# Tuning a minibinder against an Acinetobacter DUF2147 protein

The target was a DUF2147 domain-containing protein from Acinetobacter.

Target sequence: MKFIIQIGLALTFLFGSMQINAEVSINKFMNASQASASFNCAYKGKAASKKCVVTRSMVKASIDSVTKQIYGANESLPLLTIRWPDGDVSRYLGMDSWELKNLGDQKTYRLKTLNTDESQLDLRRGVIIQSDVSTEHVRFW

Starting binder sequence: QSAAARLVMELFEERRRARELAEALRNADDPGSEDGRRAIERLEDVSRVLAEIIDALMRILREQQ

Co-folded model of the target and the binder:
């Protein structure tokens, strides 16, 4: 019985934290962040030893052949760029109010925040970019 | 715009609706009901399957280039 209760508490804690995390529209995120800033960052739960630089920008849909076909070459789309301390760059291209495309793995991701007050979004409280179909996720705070 | 591209956009909308329904059920006045929890799990499964289909459609679009 203690093992079942302990598993239940652990799952409730994990899912409770994730369920408190609200998905954020890409436009609200773009309006709440500085154009470029340094954050602590983690890949799949493993924190980097140094900070990442997170940059937001607007780019033409033609940057990517898939978004070019969906939106047309001249549509302006938001781009979230994470520069990791090891020199790797992750790019997440906004496709809809709620959908990101990772330009590296070509898969869809959602943006979530640990701040539930969308009127006063504070990125320093934590942001998660997460796949629904894999364990791939990044976090920055 | 191709049929695959239009379908991706429609599936984005369906994923949004599934998530909104799941959130509404979580915020209902009986969040602990077995039927409510089961319905939320089904909606999250639908959202996950739609993401898999979207990823496949985007692969098709990429390979047509």
């Amino acid at each position: 019985m203690k093992f079942i209760i302990q598993i239940g508490l652990a799952l409730t804690f994990l899912f409770g934290s994730m369920q408190i995390n609200a998905e954020v529209s890409i436009n609200k995120f773009m309006n709440a962040s500085q154009a470029s800033a340094s954050f602590n960052c983690a890949y799949k739960g493993k924190a980097a030893s140094k900070k990442c630089v997170v940059t937001r920008s607007m780019v033409k849909a033609s940057i990517d052949s898939v978004t070019k076909q969906i939106y047309g070459a001249n549509e302006s789309l938001p781009l979230l760029t994470i520069r990791w301390p090891d020199g790797d760059v992750s790019r997440y291209l906004g496709m809809d109010s709620w959908e990101l495309k990772n330009l590296g793995d070509q898969k869809t991701y959602r943006l979530k925040t640990l701040n539930t007050d969308e009127s006063q979004l504070d990125l320093r409280r934590g942001v998660i970019i997460q796949s629904d179909v894999s364990t791939e996720h990044v976090r920055f705070w | 715009q191709s049929a695959a591209a239009r379908l991706v956009m429609e599936l984005f909308e369906e994923r949004r609706r599934a998530r909104e329904l799941a959130e509404a059920l979580r915020n209902a006045d009986d969040p602990g009901s077995e039927d409510g929890r089961r319905a939320i799990e089904r909606l999250e499964d639908v959202s996950r399957v739609l993401a898999e289909i979207i990823d496949a459609l985007m692969r098709i679009l990429r390979e047509q280039q």

All structures and binding effects here were computed rather than measured, and they may be mistaken.

## 1. Methionine 58 to tyrosine

With methionine 58 swapped to tyrosine, the binder was predicted to underperform the baseline, meaning the best design so far. On the binder's second helix, Met58 had rested against the target's Val66, Met95 and Lys101. Tyrosine left Met95, touched target Gln106 and hydrogen-bonded to target Asp64. The binder shifted and its Leu61 lost target Ile70, a hydrophobic contact that may have been worth more than the salt bridges gained nearby.

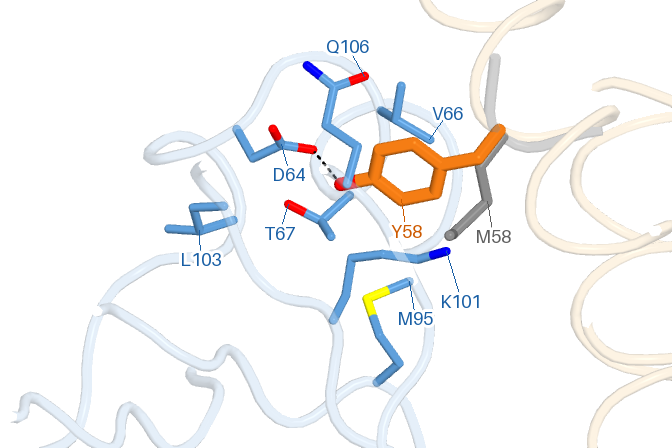
Methionine 58 to tyrosine, with the old side chain gray, the new one orange and target residues, including Asp64, Val66, Met95 and Lys101, blue. In every panel, a dashed line is a polar contact in that particular model; the text counts only contacts that most of the models share.

## 2. Phenylalanine 12 to arginine

The phenylalanine 12 to arginine mutant was predicted to associate far less readily than the baseline. On the first helix, Phe12 had laid its ring against the target's Met95, Asp96 and Glu99. Arginine might seem a natural partner for those acids, but the mutant could not be placed reliably, leaving its contacts unknown.

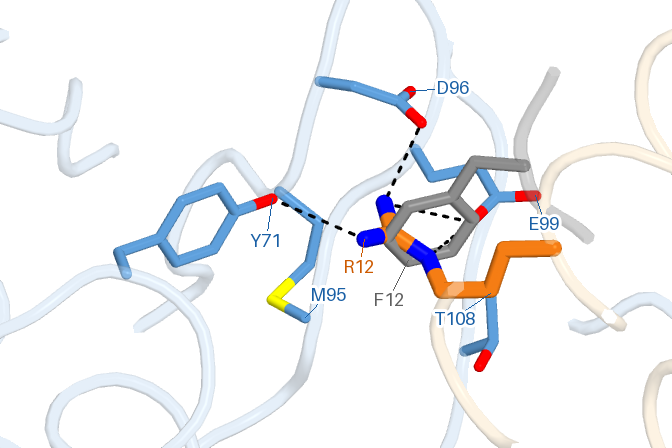
Phenylalanine 12 to arginine, with target Met95, Asp96 and Glu99.

## 3. Serine 47 to threonine

The swap of serine 47 to threonine brought a decline in predicted binding. Ser47, on the second helix, had only grazed the target's Arg110 and Asp132, and threonine made no lasting contact. Further along, binder Glu52 lost target Val133, while binder Asp55 lost target Lys107 and its bond to the backbone of target Thr108. The branched side chain may have disturbed how this helix sat.

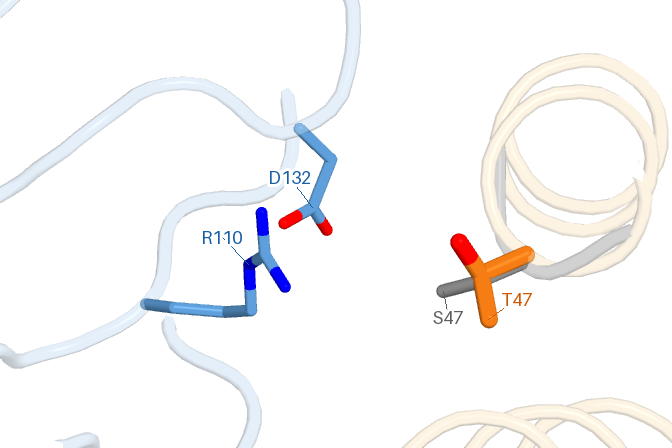
Serine 47 to threonine, with target Arg110 and Asp132.

## 4. Phenylalanine 12 to valine

In this binder, changing phenylalanine 12 to valine sharply reduced predicted binding. Valine still touched the target's Asp96 but no longer reached Met95 or Glu99, and the binder moved. Hydrophobic character alone was apparently not enough without the reach and broad face of the ring.

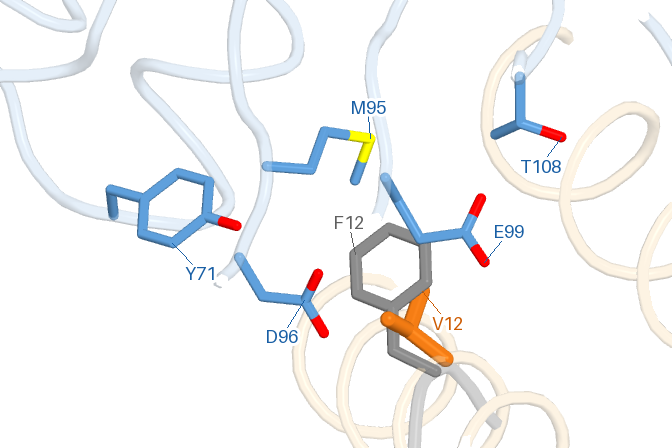
Phenylalanine 12 to valine, with target Met95, Asp96 and Glu99.

## 5. Glutamine 65 to serine

With glutamine 65 changed to serine, the binder was expected to roughly match the baseline. Its last residue had leaned on the target's Ser65 and Gln69, whereas the shorter replacement hydrogen-bonded to target Ser65. This looked like an even trade at the chain's end, and the swap was not kept.

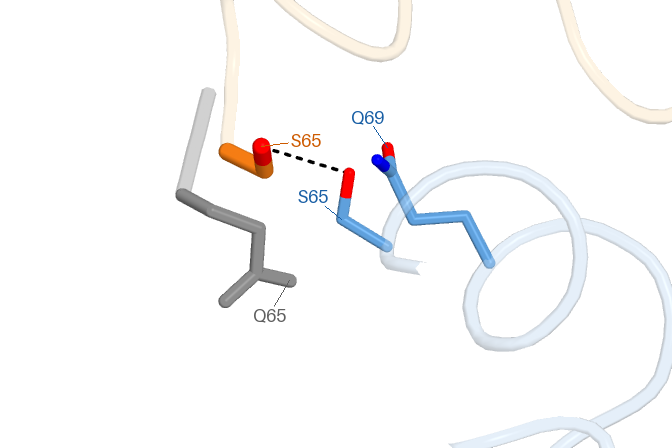
Binder glutamine 65 to serine, with target Ser65 and Gln69.

## 6. Leucine 61 to histidine

The leucine 61 to histidine mutant was modelled as associating much less readily than the baseline. Late in the second helix, Leu61 had nestled against Val66, Gln69 and Ile70 on a target helix. No dependable arrangement emerged for the mutant, so it was only an inference that a polar ring suited this largely hydrophobic patch poorly.

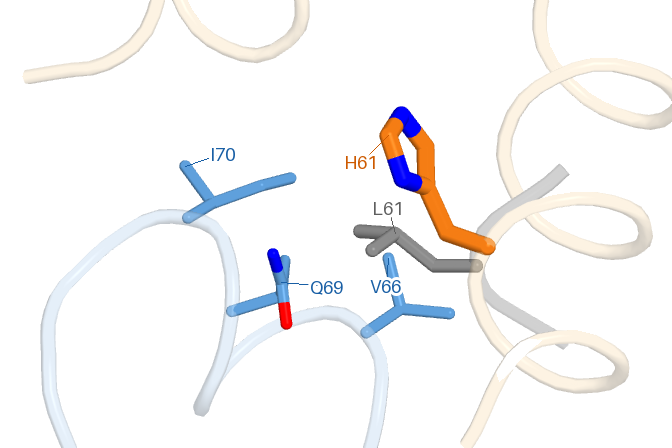
Leucine 61 to histidine, with target Val66, Gln69 and Ile70.

## 7. Aspartate 55 to asparagine

Changing aspartate 55 to asparagine gave an improvement in predicted binding, and this mutant became the baseline. Like aspartate, the new second-helix residue hydrogen-bonded to both the backbone and side chain of target Thr108, though it no longer lay against target Lys107. The binder resettled, bringing its Ala51 against target Asp132. A neutral amide probably cost less to withdraw from water than a charged carboxylate while still bonding to the same strand.

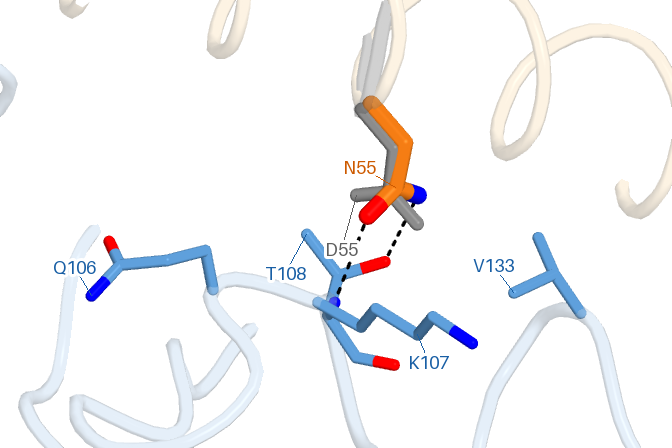
Aspartate 55 to asparagine, with target Lys107 and Thr108 and the old binder overlaid on the new pose.

## 8. Leucine 25 to methionine

Swapping leucine 25 to methionine did not appreciably alter predicted binding. Neither side chain at this first-helix position held a steady contact with the target. The binder shifted, pairing its Arg19 with target Glu99 and setting its Arg62 against target Val66, but without evident benefit, so Leu25 stayed.

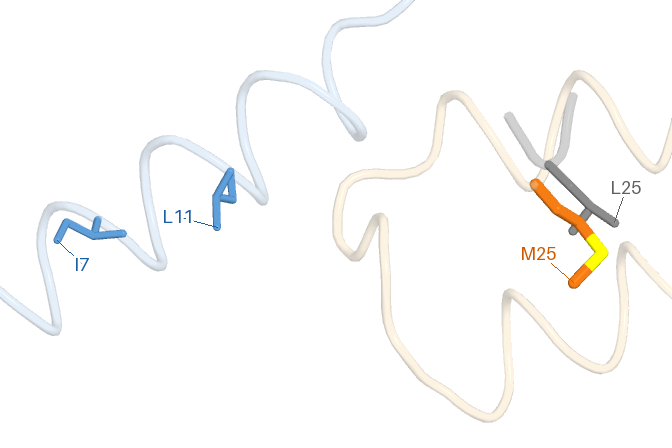
Leucine 25 to methionine, with target Ile7 and Leu11.

## 9. Proline 31 to glycine

With proline 31 swapped to glycine, the binder was predicted to be about level with the baseline. This position lay in the loop between the helices, and neither residue engaged the target. As the pose changed, binder Arg19 gained a salt bridge to target Glu99 and binder Met9 left target Tyr71. Proline was retained.

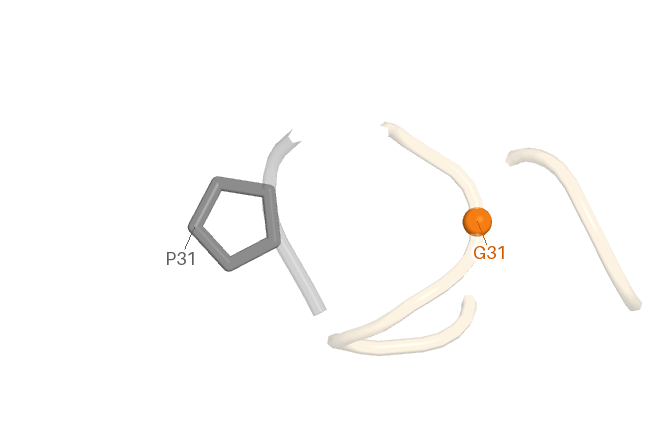
Proline 31 to glycine, with the old binder overlaid on the new pose and no target residue close enough to draw.

## 10. Leucine 61 to tyrosine

The leucine 61 to tyrosine mutant was expected to associate far less readily than the baseline. Tyrosine touched the target's Val66 and Gln69 and hydrogen-bonded to the latter, but lost Ile70. The binder moved, separating its Val8, Arg19 and Met58 from target Ile70, Trp98 and Met95, respectively. Together with the histidine result, this suggested that the site preferred a compact aliphatic side chain to a ring with polar atoms.

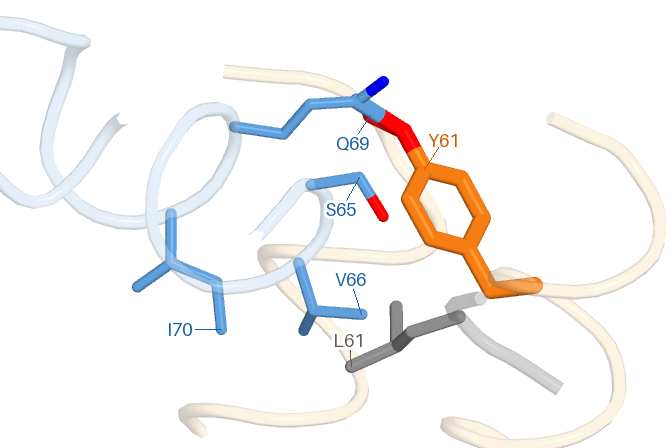
Leucine 61 to tyrosine, with target Ser65, Val66, Gln69 and Ile70.

## 11. Methionine 58 to tryptophan

The swap of methionine 58 to tryptophan led to a decline in computed binding. Tryptophan kept methionine's target partners, now Val66, Met95, Lys101 and Thr108, and added Gln106 and Lys107. These contacts did not explain the decline, although the binder's shift hinted that the large double ring was awkward to accommodate.

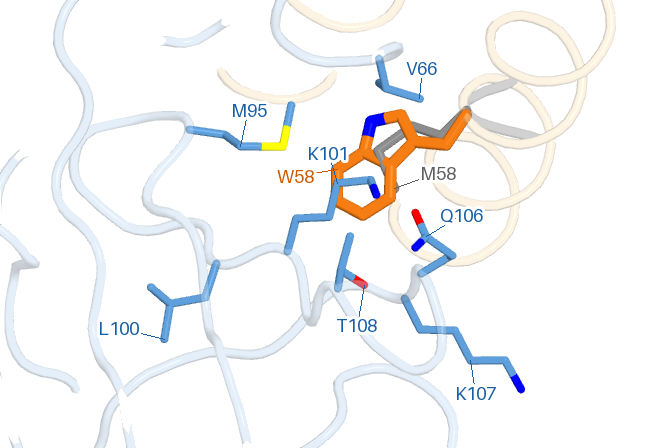
Methionine 58 to tryptophan, with target Val66, Met95, Lys101, Gln106 and Lys107.

## 12. Methionine 58 to tyrosine

In the binder carrying Asn55, methionine 58 to tyrosine boosted predicted binding and joined the baseline. The ring kept the target's Val66 and Lys101, gave up Met95 and Thr108, and reached Ile70, Gln106 and Lys107. In the adjusted pose, binder Arg15 lay against target Glu99, and binder Asn55 touched Lys107 while keeping only its bond to the Thr108 backbone.

The same swap had lowered predicted binding in the first mutant, which differed only in having Asp55. This time both Tyr58 and Leu61 of the binder touched target Ile70, so Asn55 may have allowed a seating that suited the ring.

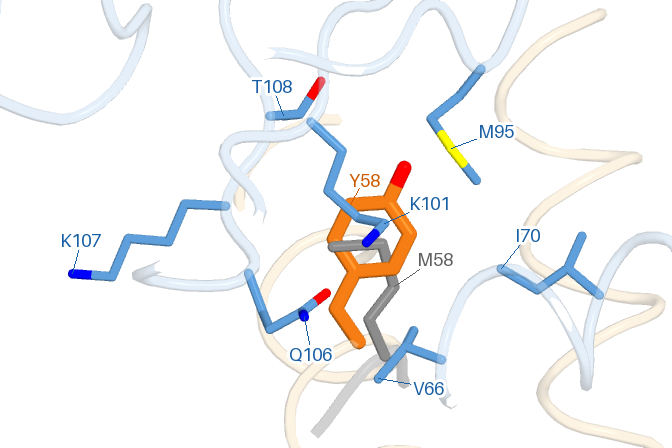
Methionine 58 to tyrosine, with target Val66, Ile70, Lys101, Gln106 and Lys107.

## 13. Arginine 62 to alanine

With arginine 62 trimmed to alanine, the binder was predicted to perform much like the baseline. Near the end of the second helix, Arg62 had touched the target's Val66 and Gln106 and hydrogen-bonded to its Gly104 backbone. Alanine merely brushed Val66, suggesting that those contacts had contributed little overall. The baseline kept arginine.

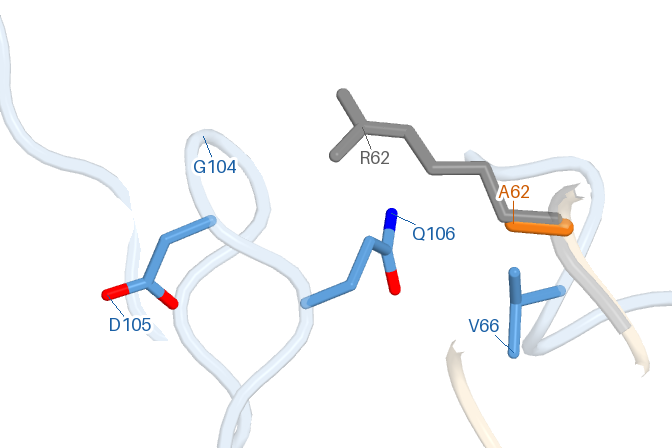
Arginine 62 to alanine, with target Val66, Gly104 and Gln106.

## 14. Phenylalanine 12 to arginine

Made alongside Asn55 and Tyr58, the phenylalanine 12 to arginine mutant was predicted to associate less readily than the baseline. Arginine formed salt bridges with the target's Asp96 and Glu99 and hydrogen bonds to its Tyr71 and the Met95 backbone. However, binder Ala5 and Val8 lost target Ile70, and binder Met9 lost Tyr71. The polar gains apparently could not repay the loss of the ring and the neighbouring hydrophobic packing.

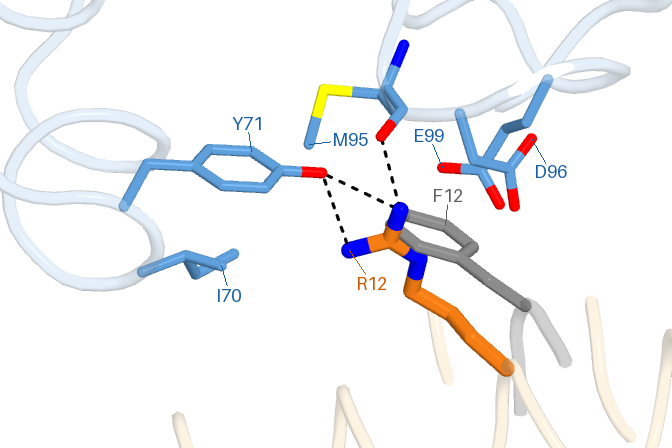
Phenylalanine 12 to arginine, with target Ile70, Tyr71, Met95, Asp96 and Glu99.

## 15. Glutamate 23 to asparagine

Changing the binder's glutamate 23 to asparagine produced essentially no change in predicted binding. Neither residue at this first-helix site made a stable target contact, which probably explained why removing the charge mattered so little. The swap was set aside.

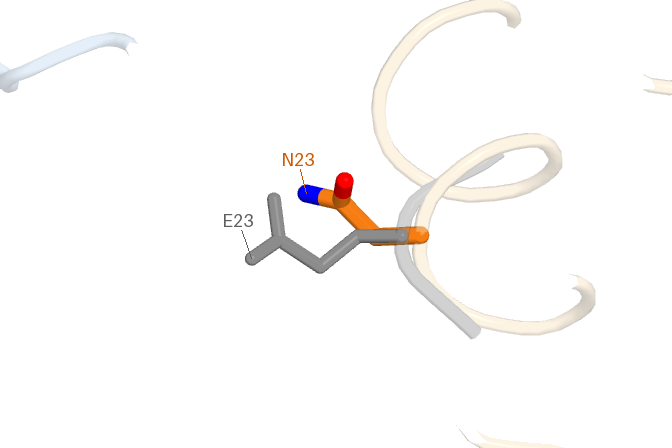
Binder glutamate 23 to asparagine, with no target residue near enough to show.

## 16. Arginine 42 to lysine

Swapping arginine 42 to lysine left modelled binding about the same. It preserved a positive charge on the second helix, at a spot where neither side chain engaged the target, and it was not carried forward.

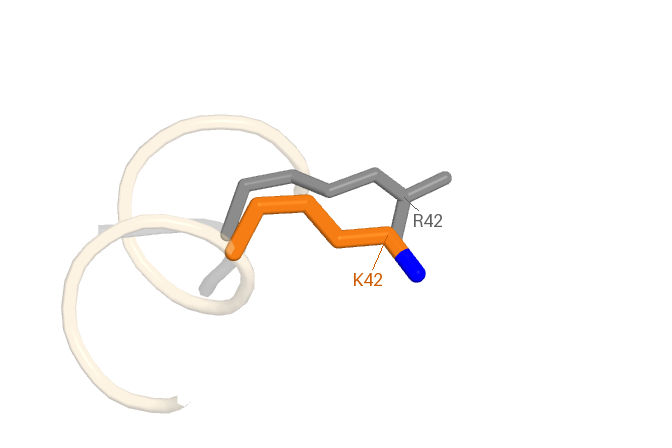
Arginine 42 to lysine, with no target residue within drawing range.

## 17. Alanine 18 to valine

With alanine 18 changed to valine, the binder was expected to roughly equal the baseline. Although next to binder Arg19 on the first helix, this position had no persistent target contact before or after. The extra hydrophobic bulk found no target partner, and alanine remained.

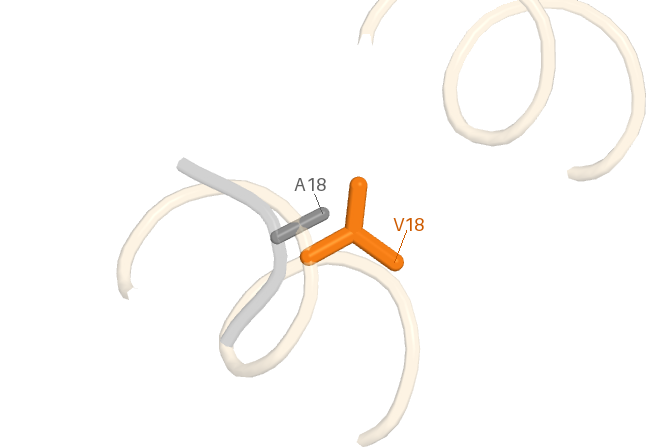
Alanine 18 to valine, with no target residue close enough to appear.

## 18. Phenylalanine 12 to lysine

The phenylalanine 12 to lysine mutant was computed to associate less readily than the baseline. Lysine formed salt bridges with the target's Asp96 and Glu99 but did not cover Met95, and binder Arg15 lost its own bridge to Glu99. As with arginine, charge pairing seemed a poor substitute for the ring's packing.

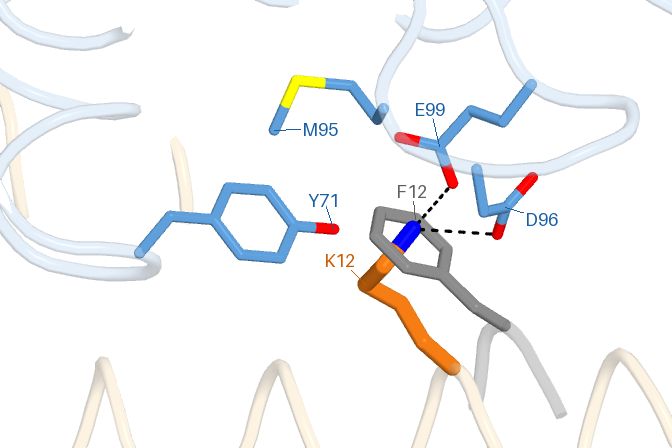
Phenylalanine 12 to lysine, with target Met95, Asp96 and Glu99.

## 19. Glutamine 1 to proline

The swap of glutamine 1 to proline made little difference to predicted binding and was not adopted. The binder's first residue had hydrogen-bonded to the backbone of target Ile70, whereas proline only skimmed target Gln69. Binder Met9 also lost target Tyr71, but a new bond from binder Arg48 to the backbone of target Asp132 may have compensated.

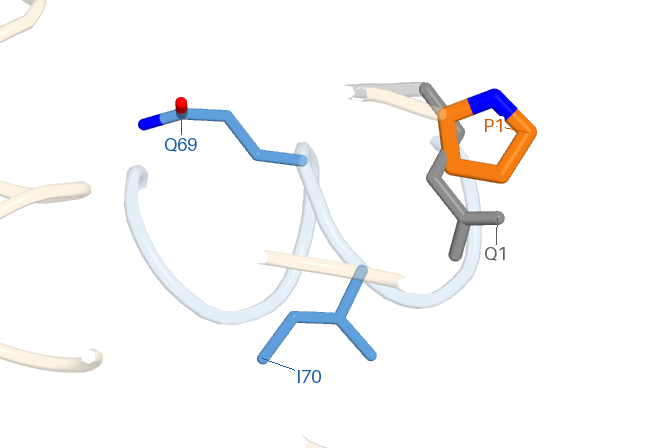
Glutamine 1 to proline, with target Gln69 and Ile70.

## What the predictions favored

The best design was mutant 12, which combined aspartate 55 to asparagine with methionine 58 to tyrosine. It was predicted to bind far better than the starting binder, and its interface was modelled with confidence.

Final binder sequence: QSAAARLVMELFEERRRARELAEALRNADDPGSEDGRRAIERLEDVSRVLAEIINALYRILREQQ

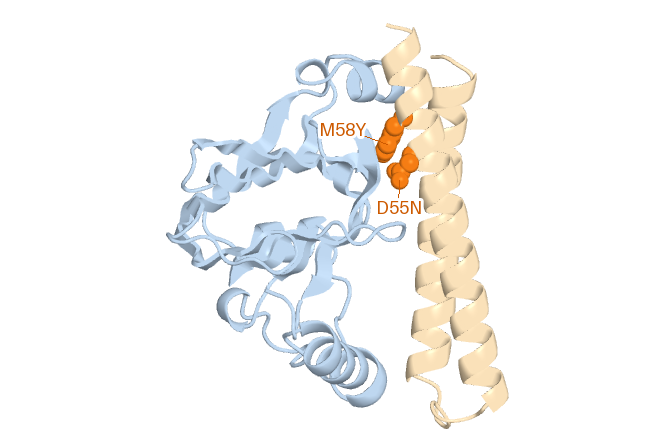
The whole final complex, with the target pale blue, the binder pale orange and the side chains that differ from the start as orange spheres.

The predictions favored a binder that covered the target's hydrophobic patch at Val66, Ile70 and Tyr71. Binder Ala5, Val8 and Met9 did so from the first helix, and Tyr58 and Leu61 from the second. At the acidic sites, binder Arg15 paired with target Glu99 and Asp132, Arg16 with target Asp96, and Arg19 with target Glu23, although no swap tested those arginines directly. Swaps at the binder's ends, at its Arg62 and away from the interface changed little.

Among the binder positions tested, 12, 55, 58 and 61 appeared to carry the interface. The predictions favored phenylalanine at 12, against target Met95, Asp96 and Glu99, and leucine at 61, against the target helix. They preferred a neutral amide at 55, bonded to the backbone of target Thr108, and tyrosine at 58 only once that amide was present. They argued against a small or positively charged residue at 12, histidine or tyrosine at 61, tryptophan at 58 and threonine at 47, and more broadly against gaining salt bridges or hydrogen bonds at the expense of central hydrophobic packing.